# Substitutions in a minibinder against QueE

The target is 7-carboxy-7-deazaguanine synthase (QueE) from Hyperthermus butylicus, and the binder is an 88-residue helical minibinder.

Target sequence: MSRSARRKTSALNTVLRVVEVFASIQGEGPFTGTYSVFVRLAGCNLRCPFCDTRYAWSLEAGKPLGVEELVEEIARYEPSLVVITGGEPLLQRHPLNSLVEGLESLGLRVQLETNGILPAPARDEQLWRVYHVVSPKDVPVRVPGAKLHPSWVDYARATGRAWFKFLVANEQHVREVAEYVAKLGIPRSRVYIMPLTPEKLDMKELLELHSRIASLAVKWRLNFSPRLHLLVQLP

Starting binder sequence: SDEFKKRFEEVVRKMEELIRRYEETGDEKYLEEALRLAEEAVRLARESGDPELISEALNLLGIVYFLLGRFEEADRVLEEAMKIWEEH

The two are predicted to dock like this:
């Protein structure tokens, strides 16, 4: 980078807009069950009607925090995994790369959650080395503008550090996911289907939905992701 | 038509290239140019009359506004894109 561009990048790299930081269990995807610290970044490039975290859509929902301060706060939890989520964390890509650098310097393992609209990490980014759970919103739920960037498939193939997680409500949705991932060349071992949970389910309904989607995962030979934190009533 | 869609896709590709250059350099001049292209994409999408293209273009414009730090404008166009999607 040029000297001038490096200075601007450094200013952007020092602050993140953060909605919340908290300890819990990673309830979804390949790292389900891991003691984790969640960092929810403000701002999203989608307005999905089924979003569980609408409070993170606007950047105004986030408090500006310095990256070094944030690293220290995260480290005090002694996490087994740091989950960066949001909104859409890649909207704050430059300071996010600085956060990742700080976390990795302490030996902390990092996972990013993304809707996959923005490109996958380049080789020279700190984000290149972390794990990614990509949740496309174009299939089966068909959110407009939610097109998965093709670089995520290339990144997953090149690095083995990306998985694809799809919200499904029924077998028709699972069929659509299966067709979609086959067309893109995403192997089944990298694909998770997860229950699309309405906002207000009692525990019995939540378990029944999990059972139904898990049975479909077996039938279609796809991985199943629970929403474990909901089942055990954690944040 | 296919001609609108082809022109739209070319504008989007150029815009994505500029965003990538911004990511590599941190130089906001690339975002300012990407904004011009994102506005062009919205104009082309509206001329086509295709609600899906309009929603896509508005989401892309919202991304550029967000990266430029113009958050109120980003929120406005992203909400418009969702509204069109719900009506479609």
């Amino acid at each position: 980078m040029s000297r001038s561009a490096r200075r601007k990048t450094s200013a952007l790299n020092t602050v993140l807009r953060v909605v919340e930081v908290f300890a819990s269990i990673q309830g979804e995807g390949p790292f389900t069950g891991t003691y984790s610290v969640f960092v929810r970044l403000a701002g999203c490039n989608l307005r999905c009607p089924f979003c569980d975290t609408r409070y993170a859509w606007s950047l105004e929902a986030g408090k500006p925090l310095g990256v070094e301060e944030l690293v220290e706060e995260i480290a005090r939890y002694e996490p087994s995994l740091v989950v960066i989520t949001g909104g859409e964390p890649l909207l704050q890509r430059h300071p996010l790369n600085s956060l990742v650098e700080g976390l990795e310097s302490l030996g902390l393992r990092v996972q990013l959650e993304t809707n996959g609209i923005l490109p996958a990490p380049a080789r020279d980014e700190q984000l290149w080395r972390v794990y990614h759970v990509v949740s496309p919103k174009d299939v089966p739920v068909r959110v407009p503008g939610a097109k998965l960037h093709p670089s995520w498939v290339d990144y997953a193939r090149a690095t083995g550090r990306a998985w694809f997680k799809f919200l499904v409500a029924n077998e028709q949705h699972v069929r659509e996911v299966a067709e979609y991932v086959a067309k893109l060349g995403i192997p089944r071992s990298r694909v998770y289907i997860m229950p699309l949970t309405p906002e207000k389910l009692d525990m019995k309904e939540l378990l029944e939905l999990h059972s139904r989607i898990a049975s479909l995962a077996v039938k279609w030979r796809l991985n199943f992701s629970p929403r474990l934190h909901l089942l055990v009533q954690l944040p | 038509s296919d001609e609108f869609k082809k022109r739209f896709e070319e504008v989007v590709r150029k815009m994505e290239e500029l965003i990538r250059r911004y990511e590599e350099t941190g130089d906001e001049k690339y975002l300012e140019e990407a904004l011009r292209l994102a506005e062009e994409a919205v104009r082309l999408a509206r001329e086509s009359g295709d609600p899906e293209l309009i929603s896509e273009a508005l989401n892309l414009l919202g991304i550029v506004y967000f990266l430029l730090g113009r958050f109120e404008e980003a929120d406005r166009v992203l909400e418009e894109a969702m509204k069109i999607w719900e009506e479609h």

The target site includes loop residues Cys44 to Pro49 and Arg142 to His149, along with helical residues such as Leu59 and Leu91. It offers nonpolar side chains, charged groups and exposed backbone. All structures and binding effects here are computed predictions, not experimental findings.

Each variant is compared with the parent sequence, meaning the best design so far. Substitutions always refer to the binder.

## 1. R20Y, G62A and Y65L

Binder Arg20 sits in helix 1, and Gly62 and Tyr65 in helix 3. The starting design has no reliable placement on the target, so their contacts are unknown. The binder bearing these substitutions is predicted to slightly outperform the start, and becomes the parent sequence. Its placement remains uncertain. Alanine may steady the helix better than glycine, but no contact explains the gain.

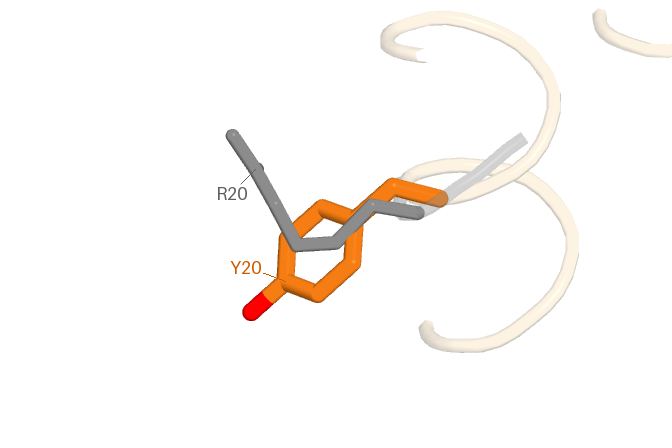
R20Y, with the old side chain in gray and the new in orange; target residues, blue in the close-ups, are too distant to draw here. The close-ups each come from a single predicted structure, whose polar contacts are dashed; the description keeps to bonds found in a majority of the models.

## 2. A62S

Binder Ala62 has no assignable contacts. With serine in its place, binding holds steady, per model. Ser62 grazes target Asn45, apparently too lightly to matter, and alanine stays.

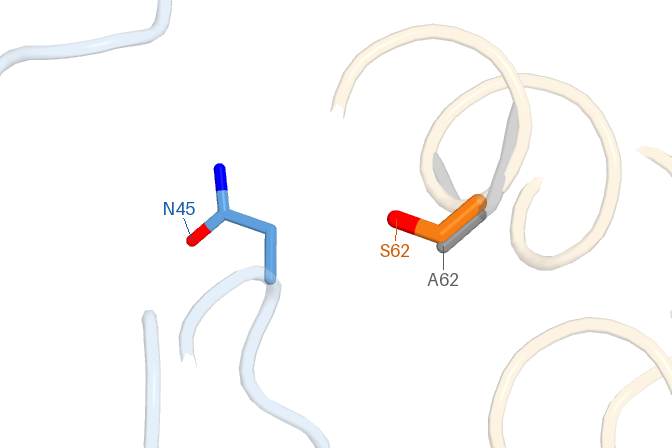
A62S beside target Asn45.

## 3. E56D

This substitution shortens binder Glu56 in helix 3, whose partners are unresolved. In terms of predicted binding, E56D leaves the binder on par with the parent sequence. The charge is unchanged and the pose still undefined, and Glu56 is kept.

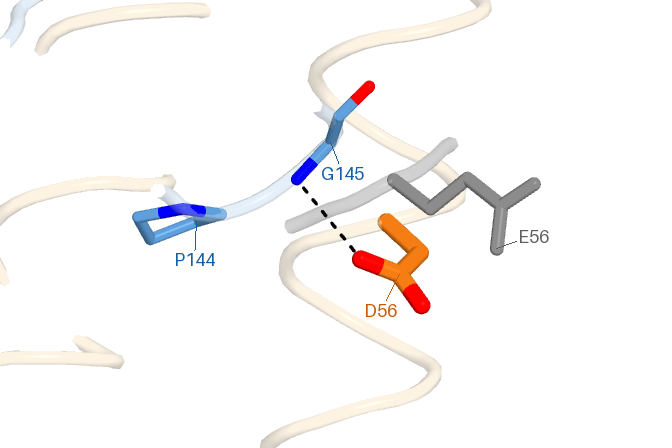
E56D with target Pro144 and Gly145.

## 4. F66M

Binder Phe66, in helix 3, also lacks established contacts. The binder bearing F66M is predicted to outperform the parent sequence and replaces it. A defined pose emerges, with Met66 against target Cys44, Leu59 and Leu91. A flexible nonpolar chain may adapt more readily to this patch in the present context.

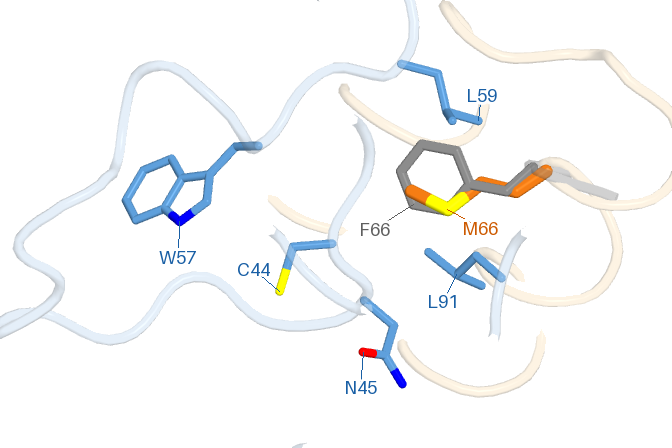
F66M among target Cys44, Asn45, Trp57, Leu59 and Leu91.

## 5. Y20R, M66F and L78M

Binder Tyr20 has no persistent partner, Met66 occupies the nonpolar patch, and Leu78 in helix 4 rests against target Asn45 and Arg47. With these substitutions, binding drops sharply, per model, and the variant is discarded. The binder can no longer be placed reliably. Disturbed packing at position 66, 78 or both is a plausible cause.

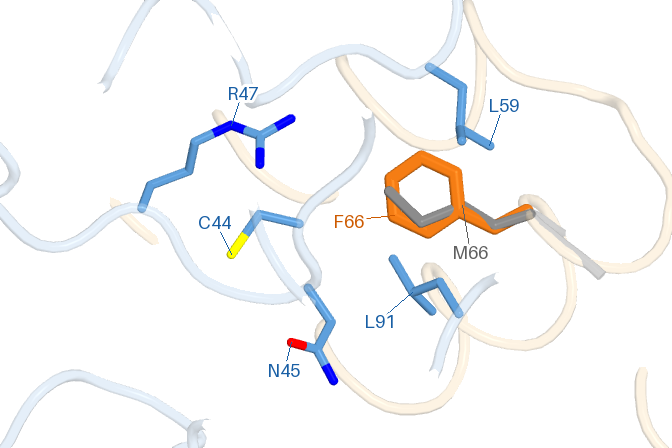
M66F with target Cys44, Asn45, Arg47, Leu59 and Leu91.

## 6. Y20R, S55D and M66F

The same two reversions accompany a change at binder Ser55, which lies in helix 3 against target Pro144. The set presumably makes the binder slightly inferior in modelled binding, so the parent sequence stands. Asp55 still meets Pro144, Phe66 keeps the target leucines but loses Cys44, and binder Trp85 gains contacts with target Pro49 and the Arg142 backbone. These mixed changes point to no single cause.

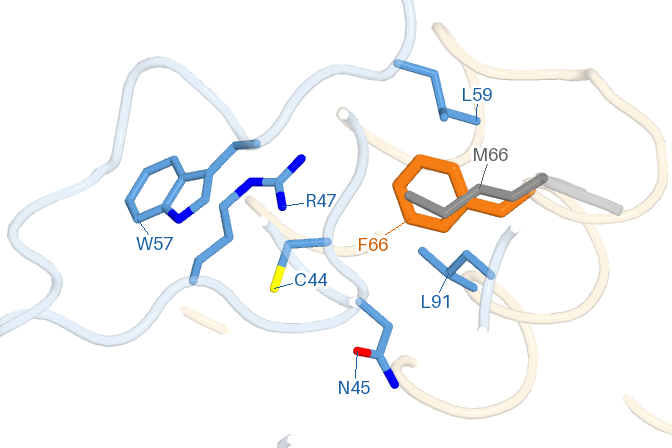
M66F near target Cys44, Trp57, Leu59 and Leu91.

## 7. Y20R, M66F and M82L

Here the reversions join a change at binder Met82, in helix 4, which touches target Arg47, Pro49 and Pro144. This binder is predicted to perform like the parent sequence, which is retained. In a shifted pose, Leu82 trades target Pro144 for Trp57, Phe66 meets target Cys44, Asn45 and Leu91, and Arg20 brushes target His149. Gains and losses may cancel, and Met66 appears dispensable.

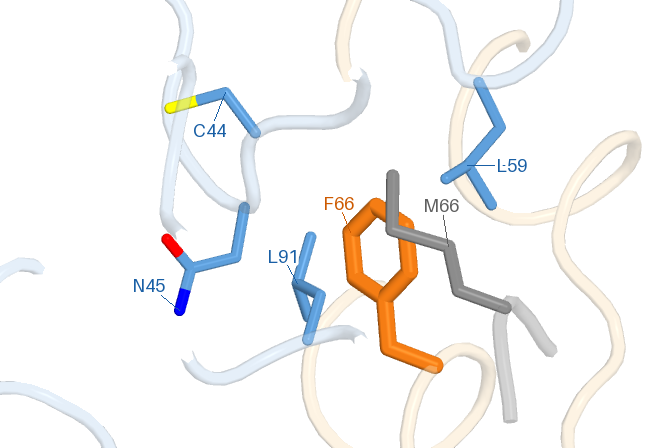
M66F with target Cys44, Asn45, Leu59 and Leu91.

## 8. Y20R, M66F and F71W

The reversions now come with a larger ring at binder Phe71, a helix 4 residue lying against target Arg17 and Leu59. Binding rises, per model, and all three substitutions carry forward. The pose moves, leaving Trp71 on target Leu59, Phe66 on target Leu91 and Arg20 without a lasting partner. F71W distinguishes this variant from the others sharing the reversions, so it likely helps, though the contacts do not show how.

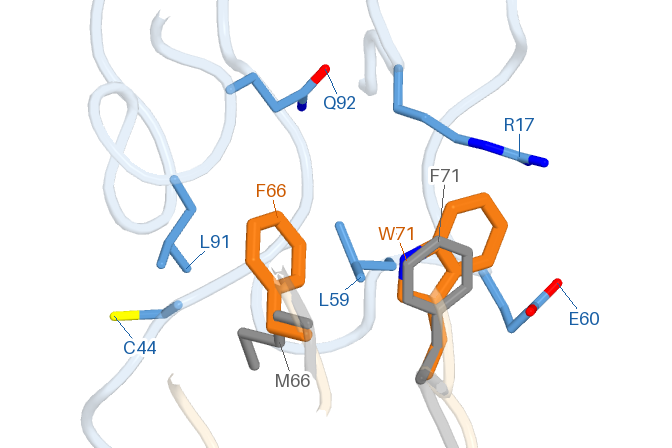
M66F and F71W with target Arg17, Cys44, Leu59, Glu60, Leu91 and Gln92.

## 9. W71F and M82W

Binder Trp71 touches target Leu59, and Met82 now touches target Arg47 and Trp57. In expected binding, the pair makes the binder superior to the parent sequence, and both are adopted.

The binder shifts again, with Phe71 still on target Leu59. Trp82 covers target Arg47, Pro49 and Pro144 and hydrogen-bonds to the Arg47 backbone, while binder Glu16 and Glu23 gain hydrogen bonds to target His149 and His94. The indole probably suits these loops because it combines a broad face for the prolines with an NH donor.

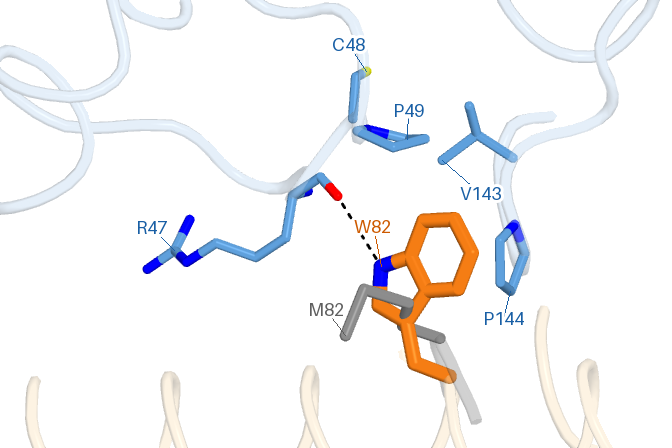
M82W with target Arg47, Pro49 and Pro144, the old binder superimposed on the new pose.

## 10. E52D and W82M

Binder Glu52, in helix 3, forms a salt bridge with target Arg142, and Trp82 spans the target prolines. With both replaced, binding drops slightly, per model, and neither change is kept. The shorter Asp52 loses the bridge, while Met82 preserves the packing without the hydrogen bond. Either loss could account for the dip.

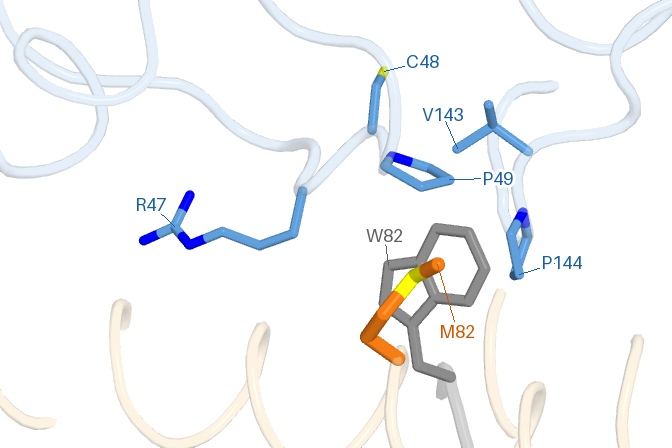
W82M with target Arg47, Cys48, Pro49, Val143 and Pro144.

## 11. N59L and W82M

W82M recurs with a change at binder Asn59, in helix 3, which hydrogen-bonds to the target Asn45 backbone and touches Gly145. The pair presumably makes the binder far inferior in computed binding, and is rejected. No dependable pose remains. Since W82M costs little in variant 10, N59L is the likelier cause: leucine is similar in size but its side chain cannot hydrogen-bond.

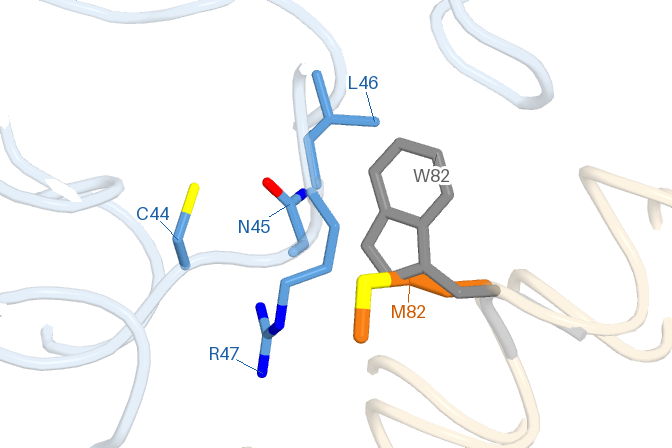
W82M with target Cys44, Asn45, Leu46 and Arg47, the old binder superimposed on the new pose.

## 12. E56Y and F71W

Binder Glu56 forms a salt bridge with target Lys147, and Phe71 contacts target Leu59. The binder bearing both substitutions is predicted to outperform the parent sequence and takes its place. Tyr56 lies against Lys147, and Trp71 reaches target Arg17, Leu59 and Glu60. Target Asn45 gains a further hydrogen bond from binder Asn59 and packing from Phe66. Broader aromatic contact may outweigh the lost charge pair, though neither substitution is tested alone.

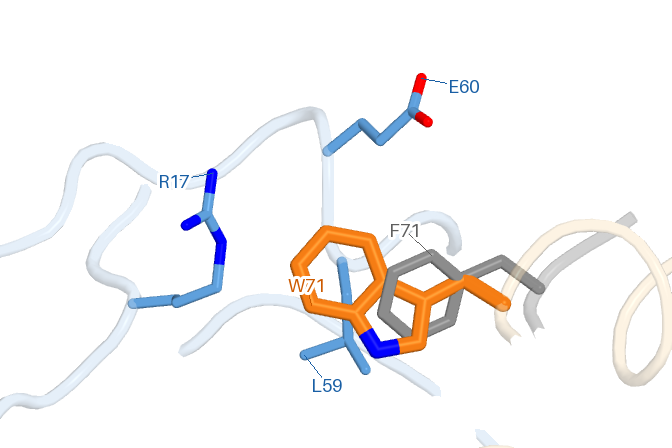
F71W with target Arg17, Leu59 and Glu60.

## 13. L68K and R70D

Binder Leu68, in helix 3, and Arg70, in the following loop, make no sustained target contact. With these substitutions, binding holds steady, per model, and the parent sequence stays. Neither new residue engages the target, which probably explains the tolerance, although some contacts rearrange elsewhere.

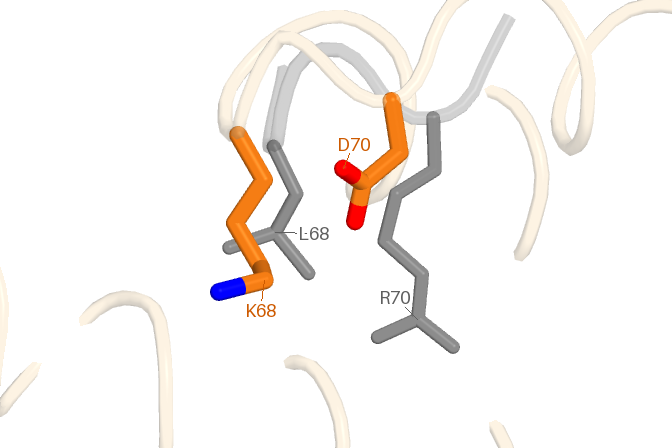
L68K and R70D, with no target residue near enough to draw.

## 14. Y56E, W71F and W82Y

Binder Tyr56 contacts target Lys147, Trp71 covers the surface around target Leu59, and Trp82 rests on target Pro49 and Pro144. In predicted binding, these substitutions make the binder far inferior to the parent sequence, and none is kept.

Glu56 only skims the target, Phe71 retains just Leu59, and Tyr82 meets target Arg47 instead of the prolines. This sequence differs from variant 9 only by W82Y, and the size of the fall suggests that tyrosine is a poor stand-in for the indole.

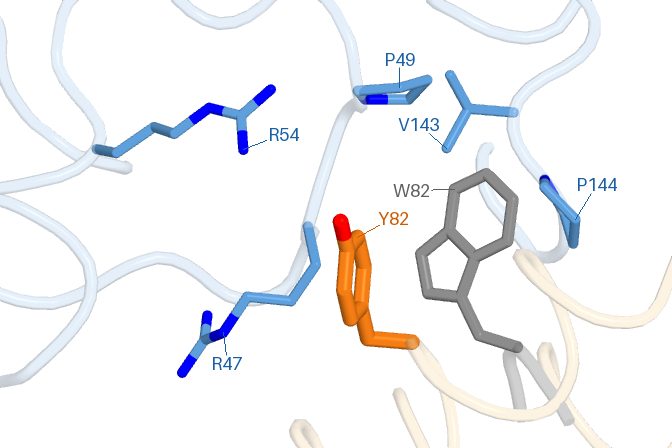
W82Y with target Arg47, Pro49, Arg54, Val143 and Pro144.

## 15. A62S and F66L

Binder Ala62 has no stable partner, while Phe66 contacts target Cys44, Asn45, Leu59 and Leu91. The binder bearing this pair is expected to perform like the parent sequence and is not adopted. Ser62 again grazes target Asn45, and Leu66 keeps Asn45 and Leu91. Binder Leu67 also reaches target Leu91, perhaps offsetting the smaller side chain.

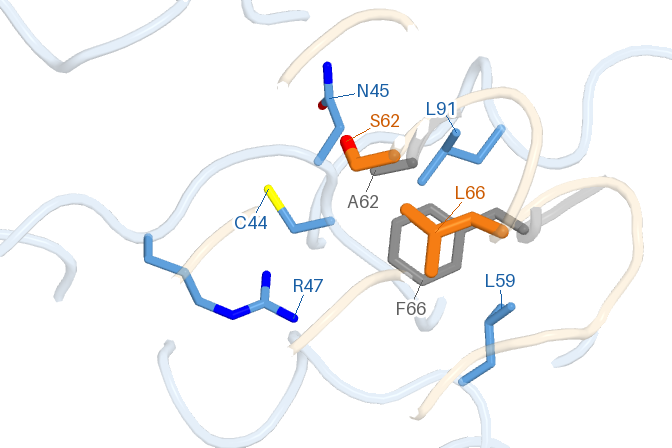
F66L and A62S with target Cys44, Asn45, Arg47, Leu59 and Leu91.

## 16. F66L and A81S

F66L now accompanies a change at binder Ala81, in helix 4, which lightly touches target Pro144. Binding drops, per model, and the parent sequence stands. Leu66 packs as before and Ser81 skims target Pro144 and Gly145, but binder Asn59 loses its hydrogen bonds to target Asn45. Comparison with variant 15 suggests that the added hydroxyl unsettles this region.

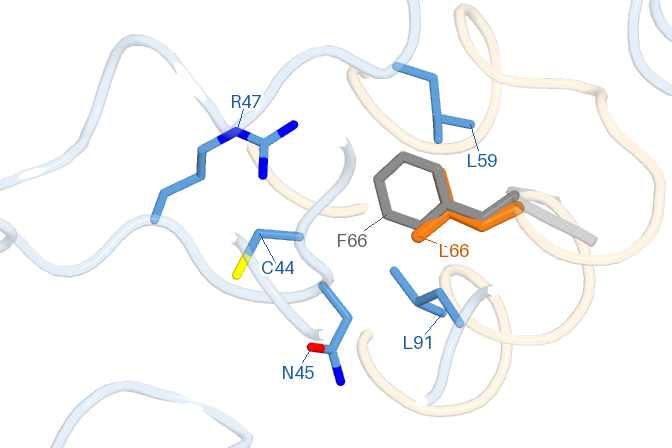
F66L near target Cys44, Asn45, Leu59 and Leu91.

## 17. E24R and F66L

F66L is paired with a charge reversal at binder Glu24, in helix 1, which sits near the similarly charged target Asp124. The pair presumably makes the binder superior to the parent sequence in modelled binding, and both are kept. Arg24 forms a salt bridge with Asp124, and Leu66 again contacts target Asn45 and Leu91. The other F66L variants bring no gain, so turning repulsion into attraction is the likely reason.

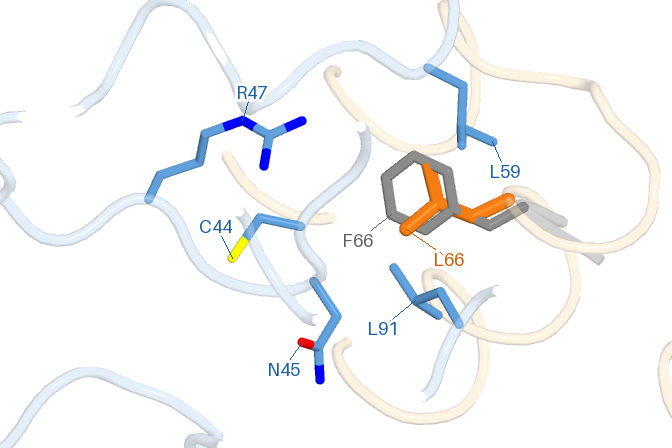
F66L with target Asn45, Arg47, Leu59 and Leu91.

## The resulting design and the target's preferences

Variant 17 is the best overall, with a confidently modelled interface and far better predicted binding than the start. It carries E24R, E56Y, G62A, Y65L, F66L, F71W and M82W.

Final binder sequence: SDEFKKRFEEVVRKMEELIRRYERTGDEKYLEEALRLAEEAVRLARESGDPELISYALNLLAIVLLLLGRWEEADRVLEEAWKIWEEH

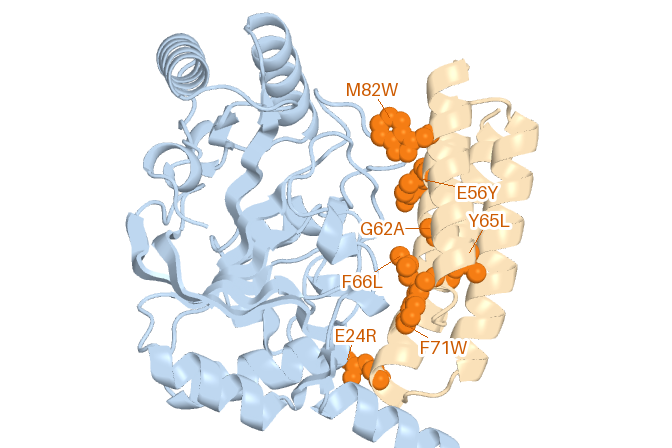
The whole final complex, with the target in pale blue, the binder in pale orange and side chains that differ from the start as orange spheres.

The predictions favor an interface built on binder helices 3 and 4. Tryptophan suits position 82, against target Arg47, Pro49 and Pro144, and position 71, against target Leu59. Binder Asn59 supplies hydrogen bonds to target Asn45, which binder Ile63 and Leu78 also flank. Position 66 accepts methionine, phenylalanine or leucine against target Leu91, depending on context. Around this core, the models favor a positive charge at position 24, facing target Asp124, and accommodate Tyr56 along target Lys147.

The predictions argue against an acid at binder position 24, leucine at 59 and tyrosine at 82. Methionine at 78 and serine at 81 also look best avoided, although each appears only alongside other substitutions.